The starting design was a 71-residue helical minibinder that rested its first two helices against the target, an anti-sigma factor antagonist from Actinomycetes. All structures here were modelled, so every effect on binding is a prediction rather than a measurement.

Target sequence: MISMLDPRHVGPHTVVEVAGEIDVTSAPALRDALLGLLNRGAESLVVDLRAVTVIDSTGAGSLLRVFHRQSLLGGAVHFVADQPAVLNVFHVMQLTGRLHVTPSVSAVEACCPTLSTSMNLGQRRLATS

Starting binder: PLSEEERRQLLRILRGFPHFLADLLSPREADSYFRIMLRIERQFEGDENRPEVRRLRAEIVAAYEEARRAQ

Predicted structure:
């Protein structure tokens, strides 16, 4: 079972929250929904997976396909996940760095520039690891 | 021996591996992921799910060979 909330716009980002299980039964619908957002011009997509409890390699492949499509379109995609089981799947599949998987909403916070990065080092600039 | 959680997660990975390999853009990536599959398979030595893993390997090998031919 999977659910996806209506997309939200946070600054330049389109943020989509996903919950439940991403597997062979749910991954195609998720992939198609995300591709639809890209085709409608989402130049910066943030896929929030923190409420996802299970993902398998079919799911990981579908996210990889979304990432590849956005790369061809010249846009950006970020995946946010913090559940250890989900993070481990990305790690085993060697996708953590490739898909820009981060454990926090730092990409969303970076798009809300309450402070430009003119302050070097000293402040919590967590979006850039 | 695999814990229950490890077994469940690794089986999920193996079951979806043929679809994952079809999503790769490069034959070199296919080689790397095939080696990952072999490392996962070895963890099922003596495991009750070994017959399923052997069946999955056949599907994964076929998908791997297809990914190696594709550009």
């Amino acid at each position: 079972m999977i659910s996806m909330l209506d997309p939200r716009h946070v600054g330049p980002h389109t943020v989509v929250e996903v919950a439940g299980e991403i597997d062979v039964t749910s991954a195609p619908a998720l992939r198609d929904a995300l591709l639809g957002l890209l085709n409608r011009g989402a130049e910066s997509l943030v896929v929030d997976l923190r409420a996802v409890t299970v993902i398998d390699s079919t799911g990981a492949g579908s996210l990889l396909r979304v990432f590849h499509r956005q790369s061809l379109l010249g846009g950006a995609v970020h995946f946010v996940a913090d559940q250890p089981a989900v993070l481990n799947v990305f790690h085993v599949m060697q996708l953590t760095g490739r898909l820009h998987v981060t454990p926090s909403v730092s990409a969303v916070e970076a798009c809300c520039p309450t402070l430009s990065t003119s302050m070097n080092l000293g402040q919590r600039r967590l979006a850039t690891s | 021996p695999l814990s229950e959680e490890e077994r469940r997660q690794l089986l999920r990975i193996l079951r979806g591996f043929p679809h994952f390999l079809a999503d790769l853009l490069s034959p070199r990536e296919a080689d790397s992921y095939f080696r990952i599959m072999l490392r996962i398979e070895r963890q099922f030595e003596g495991d009750e799910n070994r017959p399923e893993v052997r069946r999955l390997r056949a599907e994964i090998v076929a998908a791997y060979e297809e990914a190696r031919r594709a550009q």

Binder helix 1 supplied most of the interface. Its Gln9 and Ile13 met the target around Asn88, Val89 and Val92, while its Gly16 and Phe17 made backbone hydrogen bonds to target Ser57. Further along, binder His19 touched target Thr58, binder Phe20 covered a patch including target Leu64 and Met93, and binder Asp23 paired with target Arg65. Helix 2 set Glu29, Tyr33, Ile36 and Ile40 along the target's stretch from Val92 to Arg98.

Each mutant carried edits to the best binder so far, called the parent.

## Mutant 1: position 16

The edit p.Gly16Thr was predicted to diminish binding sharply and was discarded. Binder Gly16 had hydrogen-bonded through its backbone to target Ser57, whereas the mutant could not be placed reliably. Glycine lets a helix approach very closely, so a branched side chain may have crowded this parent's fit.

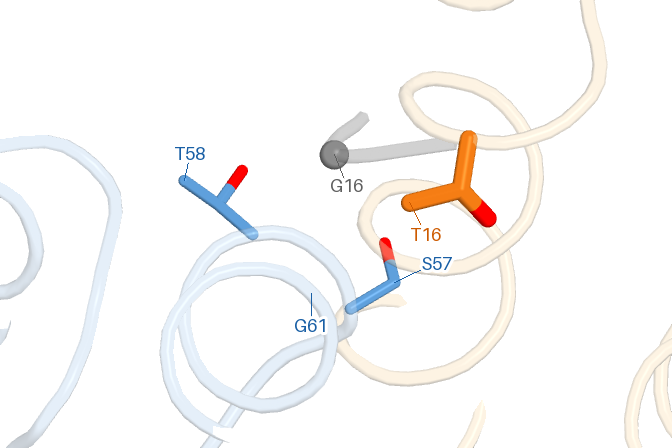
Binder edit p.Gly16Thr is overlaid on the parent's pose, with the old residue gray, the new orange, and target Ser57, Thr58 and Gly61 blue. Only one of the repeated predictions is pictured each time, with dashes for its possible hydrogen bonds; the description keeps to bonds found in a majority of the models.

## Mutant 2: positions 9, 17, 20 and 23

Together, p.Gln9Tyr, p.Phe17Tyr, p.Phe20Trp and p.Asp23Glu were expected to reduce affinity greatly, and the parent stayed. Both binder phenylalanines had rested on target Met93. Larger, more polar rings might have fitted poorly there, but with no dependable model of the complex, no single edit could be blamed.

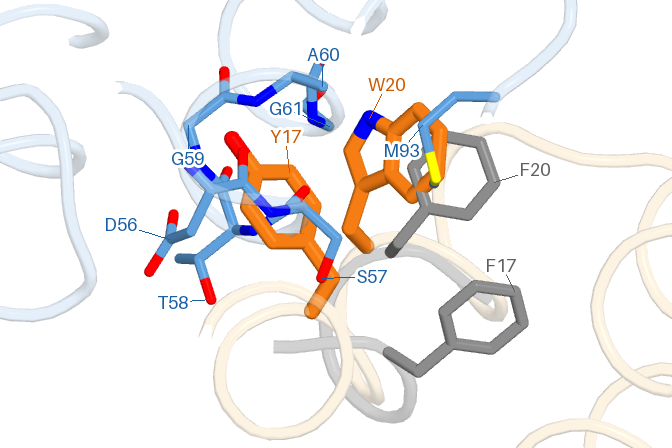
Binder edits p.Phe20Trp and p.Phe17Tyr are overlaid on the parent's pose near target Ser57, Gly61 and Met93.

## Mutant 3: positions 9, 13 and 33

With p.Gln9Glu, p.Ile13Phe and p.Tyr33His, predicted binding was much reduced, and the set was dropped. Binder Gln9 and Tyr33 had hydrogen-bonded to the target backbone at Ala85 and Met93, respectively, and binder Ile13 had touched target Val92. Any of these contacts could have suffered; the mutant's placement was uncertain.

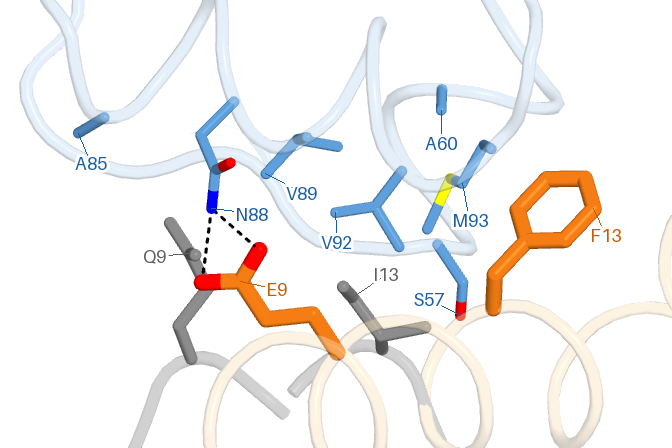
Binder edits p.Ile13Phe and p.Gln9Glu appear with target Ala85, Asn88, Val89 and Val92.

## Mutant 4: position 19

The edit p.His19Tyr was expected to enhance affinity, and this mutant became the parent. Histidine had touched only target Thr58, while tyrosine also reached target Val24, suggesting that the larger ring buried more nonpolar surface. Elsewhere, binder Phe17 shifted from target Met93 to Ser57, and binder Asp23 and Tyr33 gained hydrogen bonds to target Arg65 and Arg98, respectively.

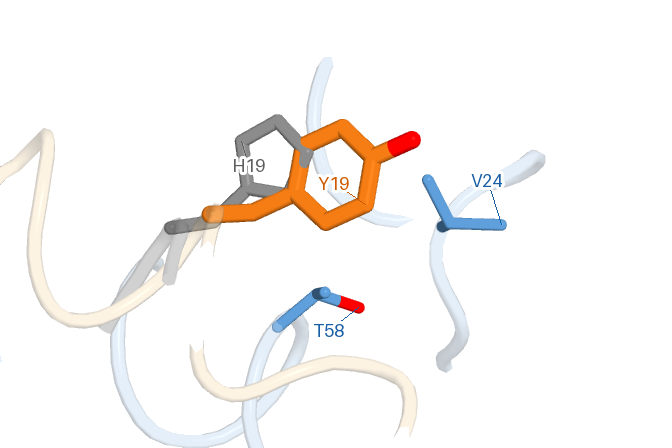
Binder edit p.His19Tyr appears with target Val24 and Thr58.

## Mutant 5: positions 9, 23, 30 and 33

Combining p.Gln9Leu, p.Asp23Glu, p.Ala30Leu and p.Tyr33Ala was predicted to destabilize the complex severely, so the parent was retained. No trustworthy binding mode emerged. Alanine at binder position 33 removed both an aromatic ring and the hydroxyl available to target Arg98, a plausible cost that this combination did not isolate.

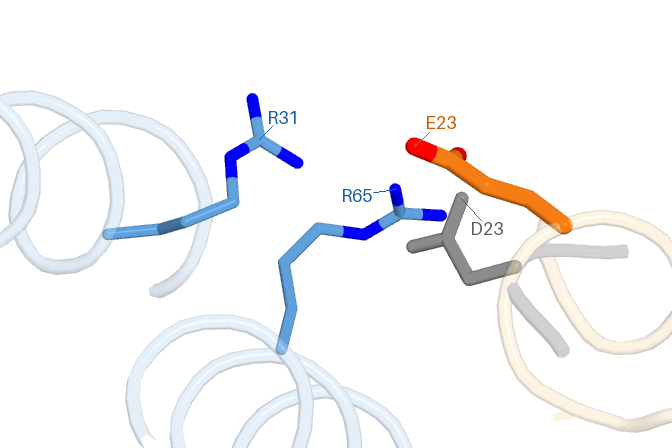
Binder edit p.Asp23Glu is overlaid on the parent's pose beside target Arg31 and Arg65.

## Mutant 6: positions 10, 25 and 54

After p.Leu10Phe, p.Leu25Asp and p.Arg54Gln, predicted binding was essentially unchanged, and the parent stayed. Binder Phe10 touched target Val92 as leucine had, and binder position 54, on helix 3, made no lasting contact either way. In the binder's loop, Asp25 only grazed target His68, suggesting that leucine's packing there had mattered little.

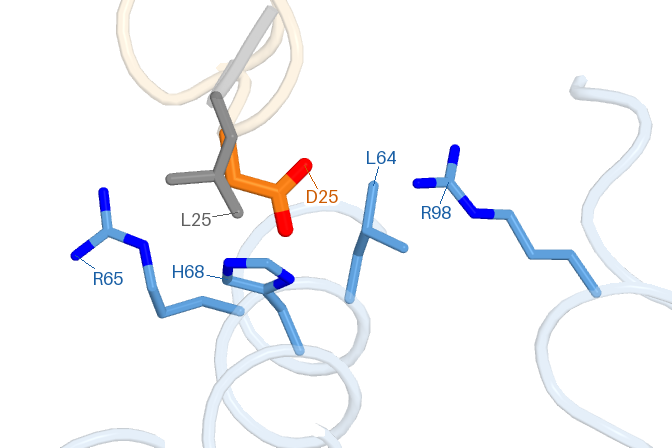
Binder edit p.Leu25Asp appears with target Leu64, Arg65, His68 and Arg98.

## Mutant 7: position 16

Tried on the Tyr19 parent, p.Gly16Thr was again expected to reduce affinity greatly and was not kept. The model gave no reliable placement. The added contact at binder position 19 apparently could not offset a disturbance where the binder backbone met target Ser57.

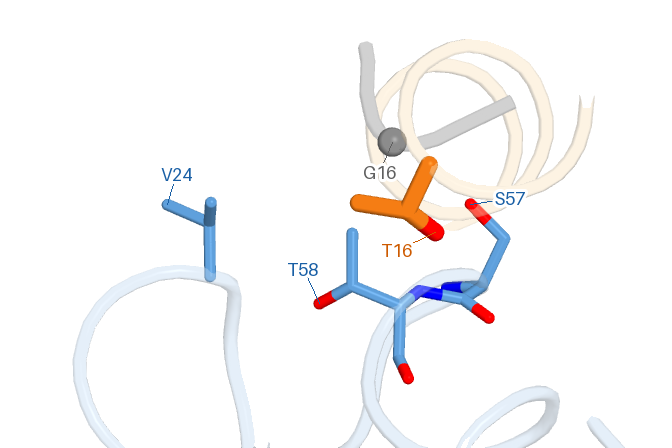
Binder edit p.Gly16Thr is overlaid on the parent's pose near target Val24, Ser57 and Thr58.

## Mutant 8: position 16

The smaller edit p.Gly16Ala was also predicted to diminish binding sharply and was rejected. Alanine adds just a methyl group and usually favors a helix, yet the bound arrangement became uncertain. That pointed toward tight spacing at target Ser57 in this parent, more than toward trouble with folding.

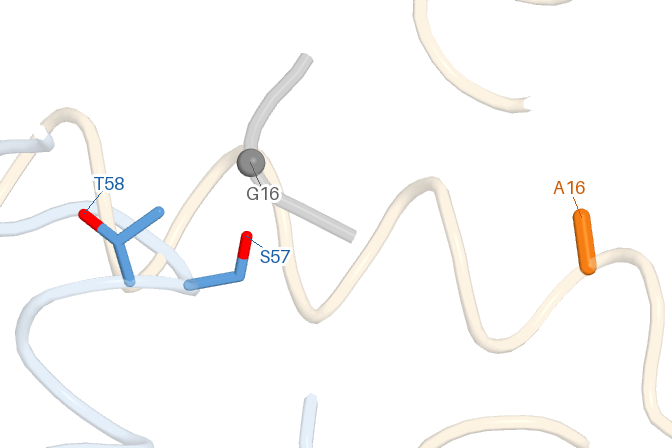
Binder edit p.Gly16Ala is overlaid on the parent's pose beside target Ser57 and Thr58.

## Mutant 9: positions 10, 17, 19 and 33

The edits p.Leu10Lys, p.Phe17Leu, p.Tyr19Asp and p.Tyr33Phe greatly reduced predicted binding and were dropped. Charges replaced binder side chains that had lain against target Val92 and Val24, and binder Phe33 lacked a hydroxyl for target Arg98. Burying charge on nonpolar surface is generally costly, but without a credible pose that explanation remained an inference.

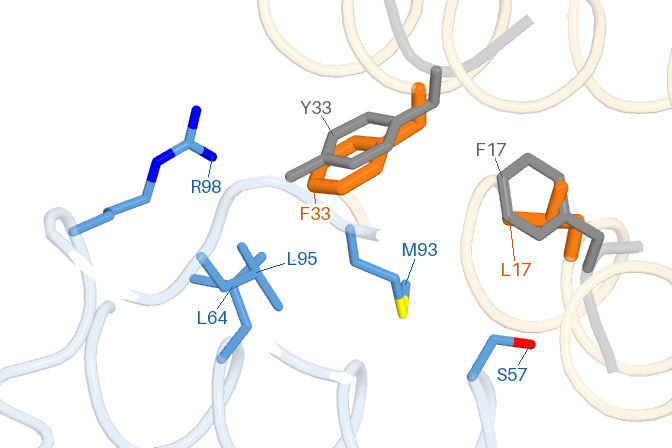
Binder edits p.Tyr33Phe and p.Phe17Leu appear with target Ser57, Met93 and Arg98.

## Mutant 10: positions 10, 20 and 36

A mutant carrying p.Leu10Ile, p.Phe20Thr and p.Ile36Leu was predicted to form a far less stable complex and was set aside. Its position on the target was unresolved. Binder Phe20 had spanned target Ser57, Gly61, Leu64 and Met93, a surface that small, polar threonine probably could not cover, although the other edits may have contributed.

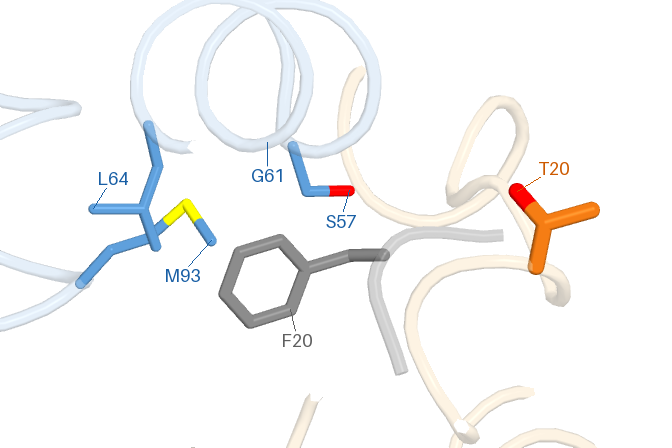
Binder edit p.Phe20Thr is overlaid on the parent's pose among target Ser57, Gly61, Leu64 and Met93.

## Mutant 11: position 17

Alone, p.Phe17Met was expected to reduce affinity severely, leaving the parent in place. Binder Phe17 had leaned on target Ser57 and hydrogen-bonded to it through the backbone; the mutant had no convincing fit. Methionine is also hydrophobic, so the shape and rigidity of the ring probably mattered.

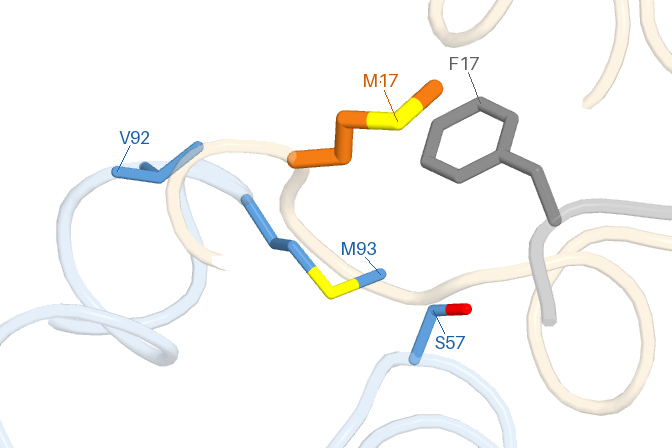
Binder edit p.Phe17Met is overlaid on the parent's pose near target Ser57, Val92 and Met93.

## Mutant 12: positions 19, 29 and 40

With p.Tyr19Phe, p.Glu29Ser and p.Ile40Phe, predicted binding fell steeply, and none was retained. Binder Phe19 kept target Val24 but lost Thr58, and short, neutral Ser29 gave up the salt bridge to target Arg98. Binder Phe40 still met target Val92, while binder Leu10 and Ile13 lost contact with it. The bulkier ring may have displaced them, though these losses could not be weighed separately.

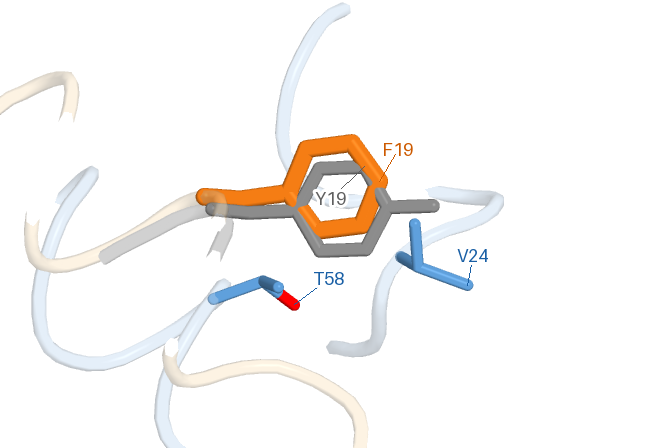
Binder edit p.Tyr19Phe appears with target Val24 and Thr58.

## Mutant 13: positions 12, 16, 19 and 29

The set p.Arg12Trp, p.Gly16Tyr, p.Tyr19His and p.Glu29Asp was predicted to diminish binding greatly and was discarded. No dependable pose showed why. Large rings near target Val54 and Ser57 might have crowded the interface, while histidine undid the earlier tyrosine edit and aspartate shortened the reach toward target Arg98.

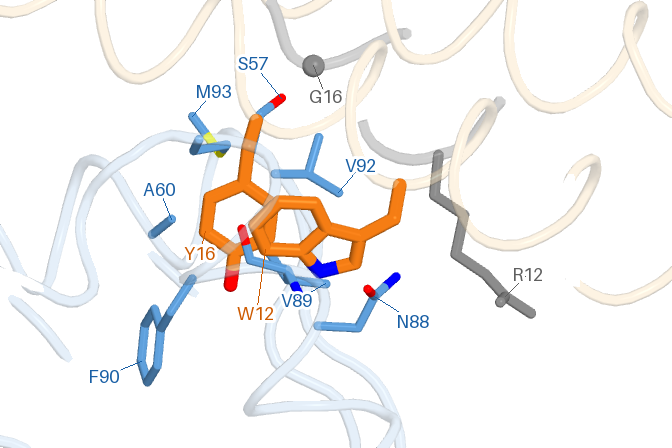
Binder edits p.Arg12Trp and p.Gly16Tyr are overlaid on the parent's pose near target Ser57, Val89 and Met93.

## Mutant 14: positions 9, 13, 25 and 29

Introducing p.Gln9Arg, p.Ile13Gln, p.Leu25Ile and p.Glu29Asn was predicted to destabilize the complex strongly, so the parent stood. Binder Ile13 had nestled against target Val89, Val92 and Met93, a nonpolar patch probably ill suited to glutamine. Neutral asparagine also could not keep the salt bridge to target Arg98. The mutant's own contacts were too uncertain to read.

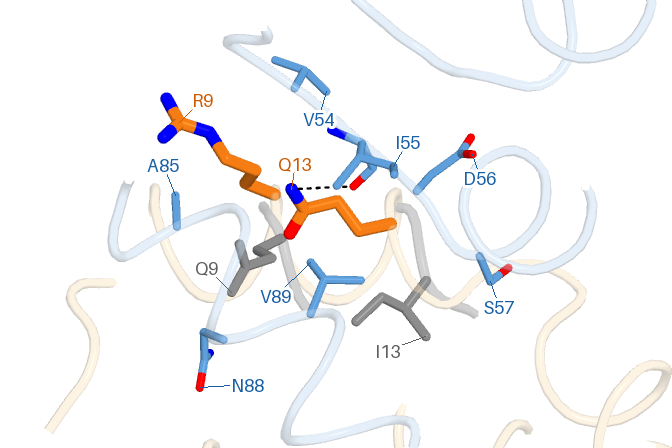
Binder edits p.Ile13Gln and p.Gln9Arg appear with target Ser57, Ala85, Asn88 and Val89.

## Mutant 15: position 9

By itself, p.Gln9Glu was expected to reduce affinity greatly and was rejected. Binder Gln9 had hydrogen-bonded to target Asn88 and the backbone of target Ala85. Glutamate has a similar shape, but cannot donate hydrogen bonds and would bring charge beside target Val89. Either could explain why no clear binding mode remained.

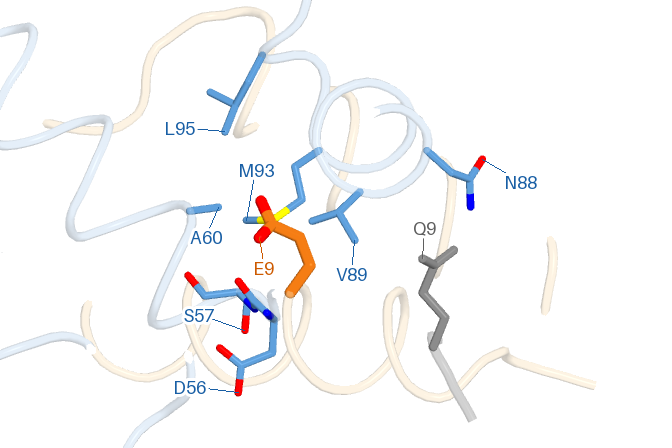
Binder edit p.Gln9Glu is overlaid on the parent's pose with target Asn88, Val89 and Met93.

## Mutant 16: positions 23, 27 and 36

Together, p.Asp23Glu, p.Pro27Val and p.Ile36Val were predicted to boost binding, and all passed into the new parent. The longer binder Glu23 kept the salt bridge to target Arg65 and packed against it and Gly61, though the backbone hydrogen bond was lost. Binder Val36 kept target Gln94 but lost Met93, and binder Val27 made no lasting contact.

Binder Phe17 returned from target Ser57 to Met93, and binder Phe20 gained target Ala60 and Leu95, while binder Gln9 and Leu10 lost some packing. The benefit may have come from this reseating, which no single edit could claim.

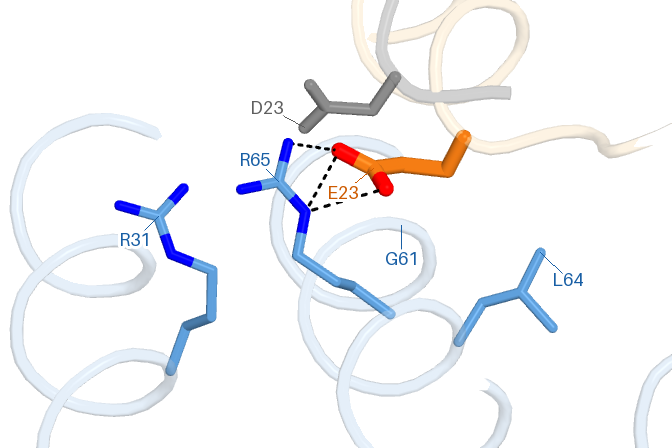
Binder edit p.Asp23Glu appears with target Arg31, Gly61, Leu64 and Arg65.

## Mutant 17: positions 9, 16, 25 and 32

With p.Gln9Leu, p.Gly16Thr, p.Leu25Asp and p.Ser32Arg, predicted binding was improved, and this mutant became the parent. Binder Leu9 gave up glutamine's hydrogen bonds but lay against target Asn88 and Val89. Binder Thr16 touched target Asp56 and hydrogen-bonded to the backbone of target Ser57, while binder Leu10 and Ile13 gained packing on target Val92 and Met93, respectively.

Other changes did not explain the gain: binder Asp25 scarcely reached target His68, binder Arg32 sat near the like charge of target Arg98, and binder Phe17 and Tyr33 each lost a hydrogen bond. Threonine at position 16 had twice been very costly alone, so the accompanying or inherited edits probably helped accommodate it.

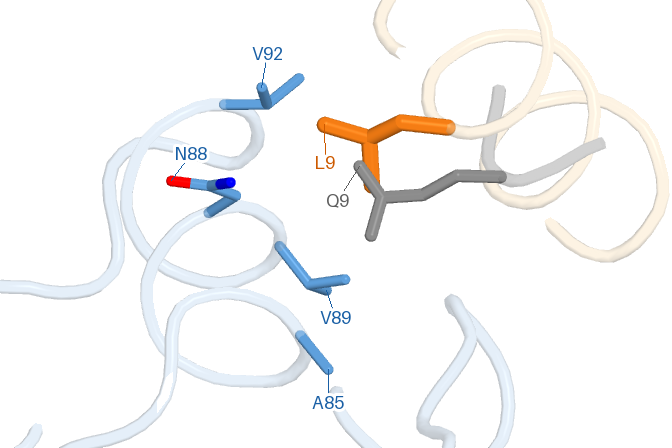
Binder edit p.Gln9Leu appears with target Ala85, Asn88, Val89 and Val92.

## Mutant 18: positions 9, 17, 24 and 33

The edits p.Leu9Gly, p.Phe17Tyr, p.Leu24Tyr and p.Tyr33Leu were expected to reduce affinity sharply and were not kept. Binder Gly9 lost contact with target Asn88 and Val89. Binder Leu33 only brushed target Met93, whereas tyrosine had engaged target Leu64, Leu95 and Arg98. Binder Tyr17 moved from target Met93 to Ser57, and binder Tyr24 settled on target Leu64, but the new contacts apparently could not repay the losses.

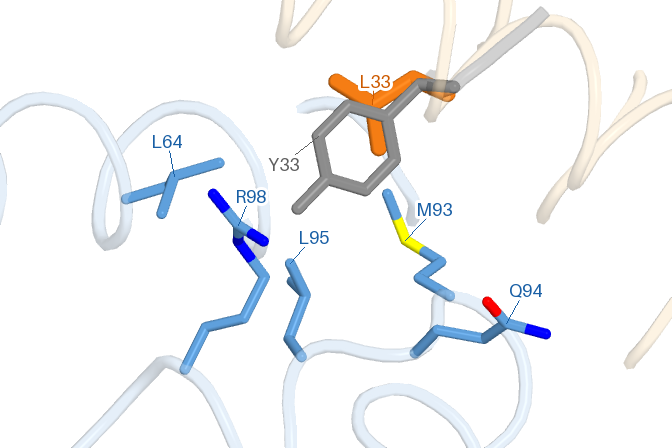
Binder edit p.Tyr33Leu appears with target Leu64, Met93, Leu95 and Arg98.

## What the predictions favored

Mutant 17 was the best design overall, with predicted binding far better than at the start. It carried p.Gln9Leu, p.Gly16Thr, p.His19Tyr, p.Asp23Glu, p.Leu25Asp, p.Pro27Val, p.Ser32Arg and p.Ile36Val.

Final binder: PLSEEERRLLLRILRTFPYFLAELDSVREADRYFRVMLRIERQFEGDENRPEVRRLRAEIVAAYEEARRAQ

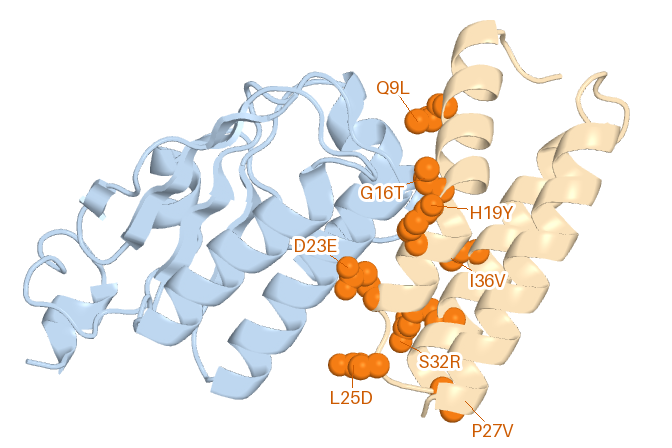
The final complex shows the target in pale blue and the binder in pale orange, with side chains that differ from the start as orange spheres.

The predictions favored a nonpolar binder face over target Val89, Val92 and Met93, built from binder Leu9, Leu10, Ile13, Val36 and Ile40. Aromatic residues carried the center: binder Phe17 on target Met93, binder Phe20 across target Ala60, Gly61 and Leu64, and binder Tyr19 on target Val24 and Thr58. Single edits supported Phe17 and Tyr19 most directly. At the edge, the models favored acids facing arginines, with binder Glu23 meeting target Arg31 and Arg65, and binder Glu29 meeting target Arg98. Binder Tyr33 supplied both packing and a hydrogen bond there.

The clearest things to avoid were glutamate at binder position 9 and methionine at 17. Combined edits also argued, less firmly, against shrinking the rings at 20 and 33, putting polar groups on the nonpolar face, or removing the charge at 29. Binder position 16 favored a small residue matched to its surroundings: glycine in the earlier parents, and threonine only in company with other edits.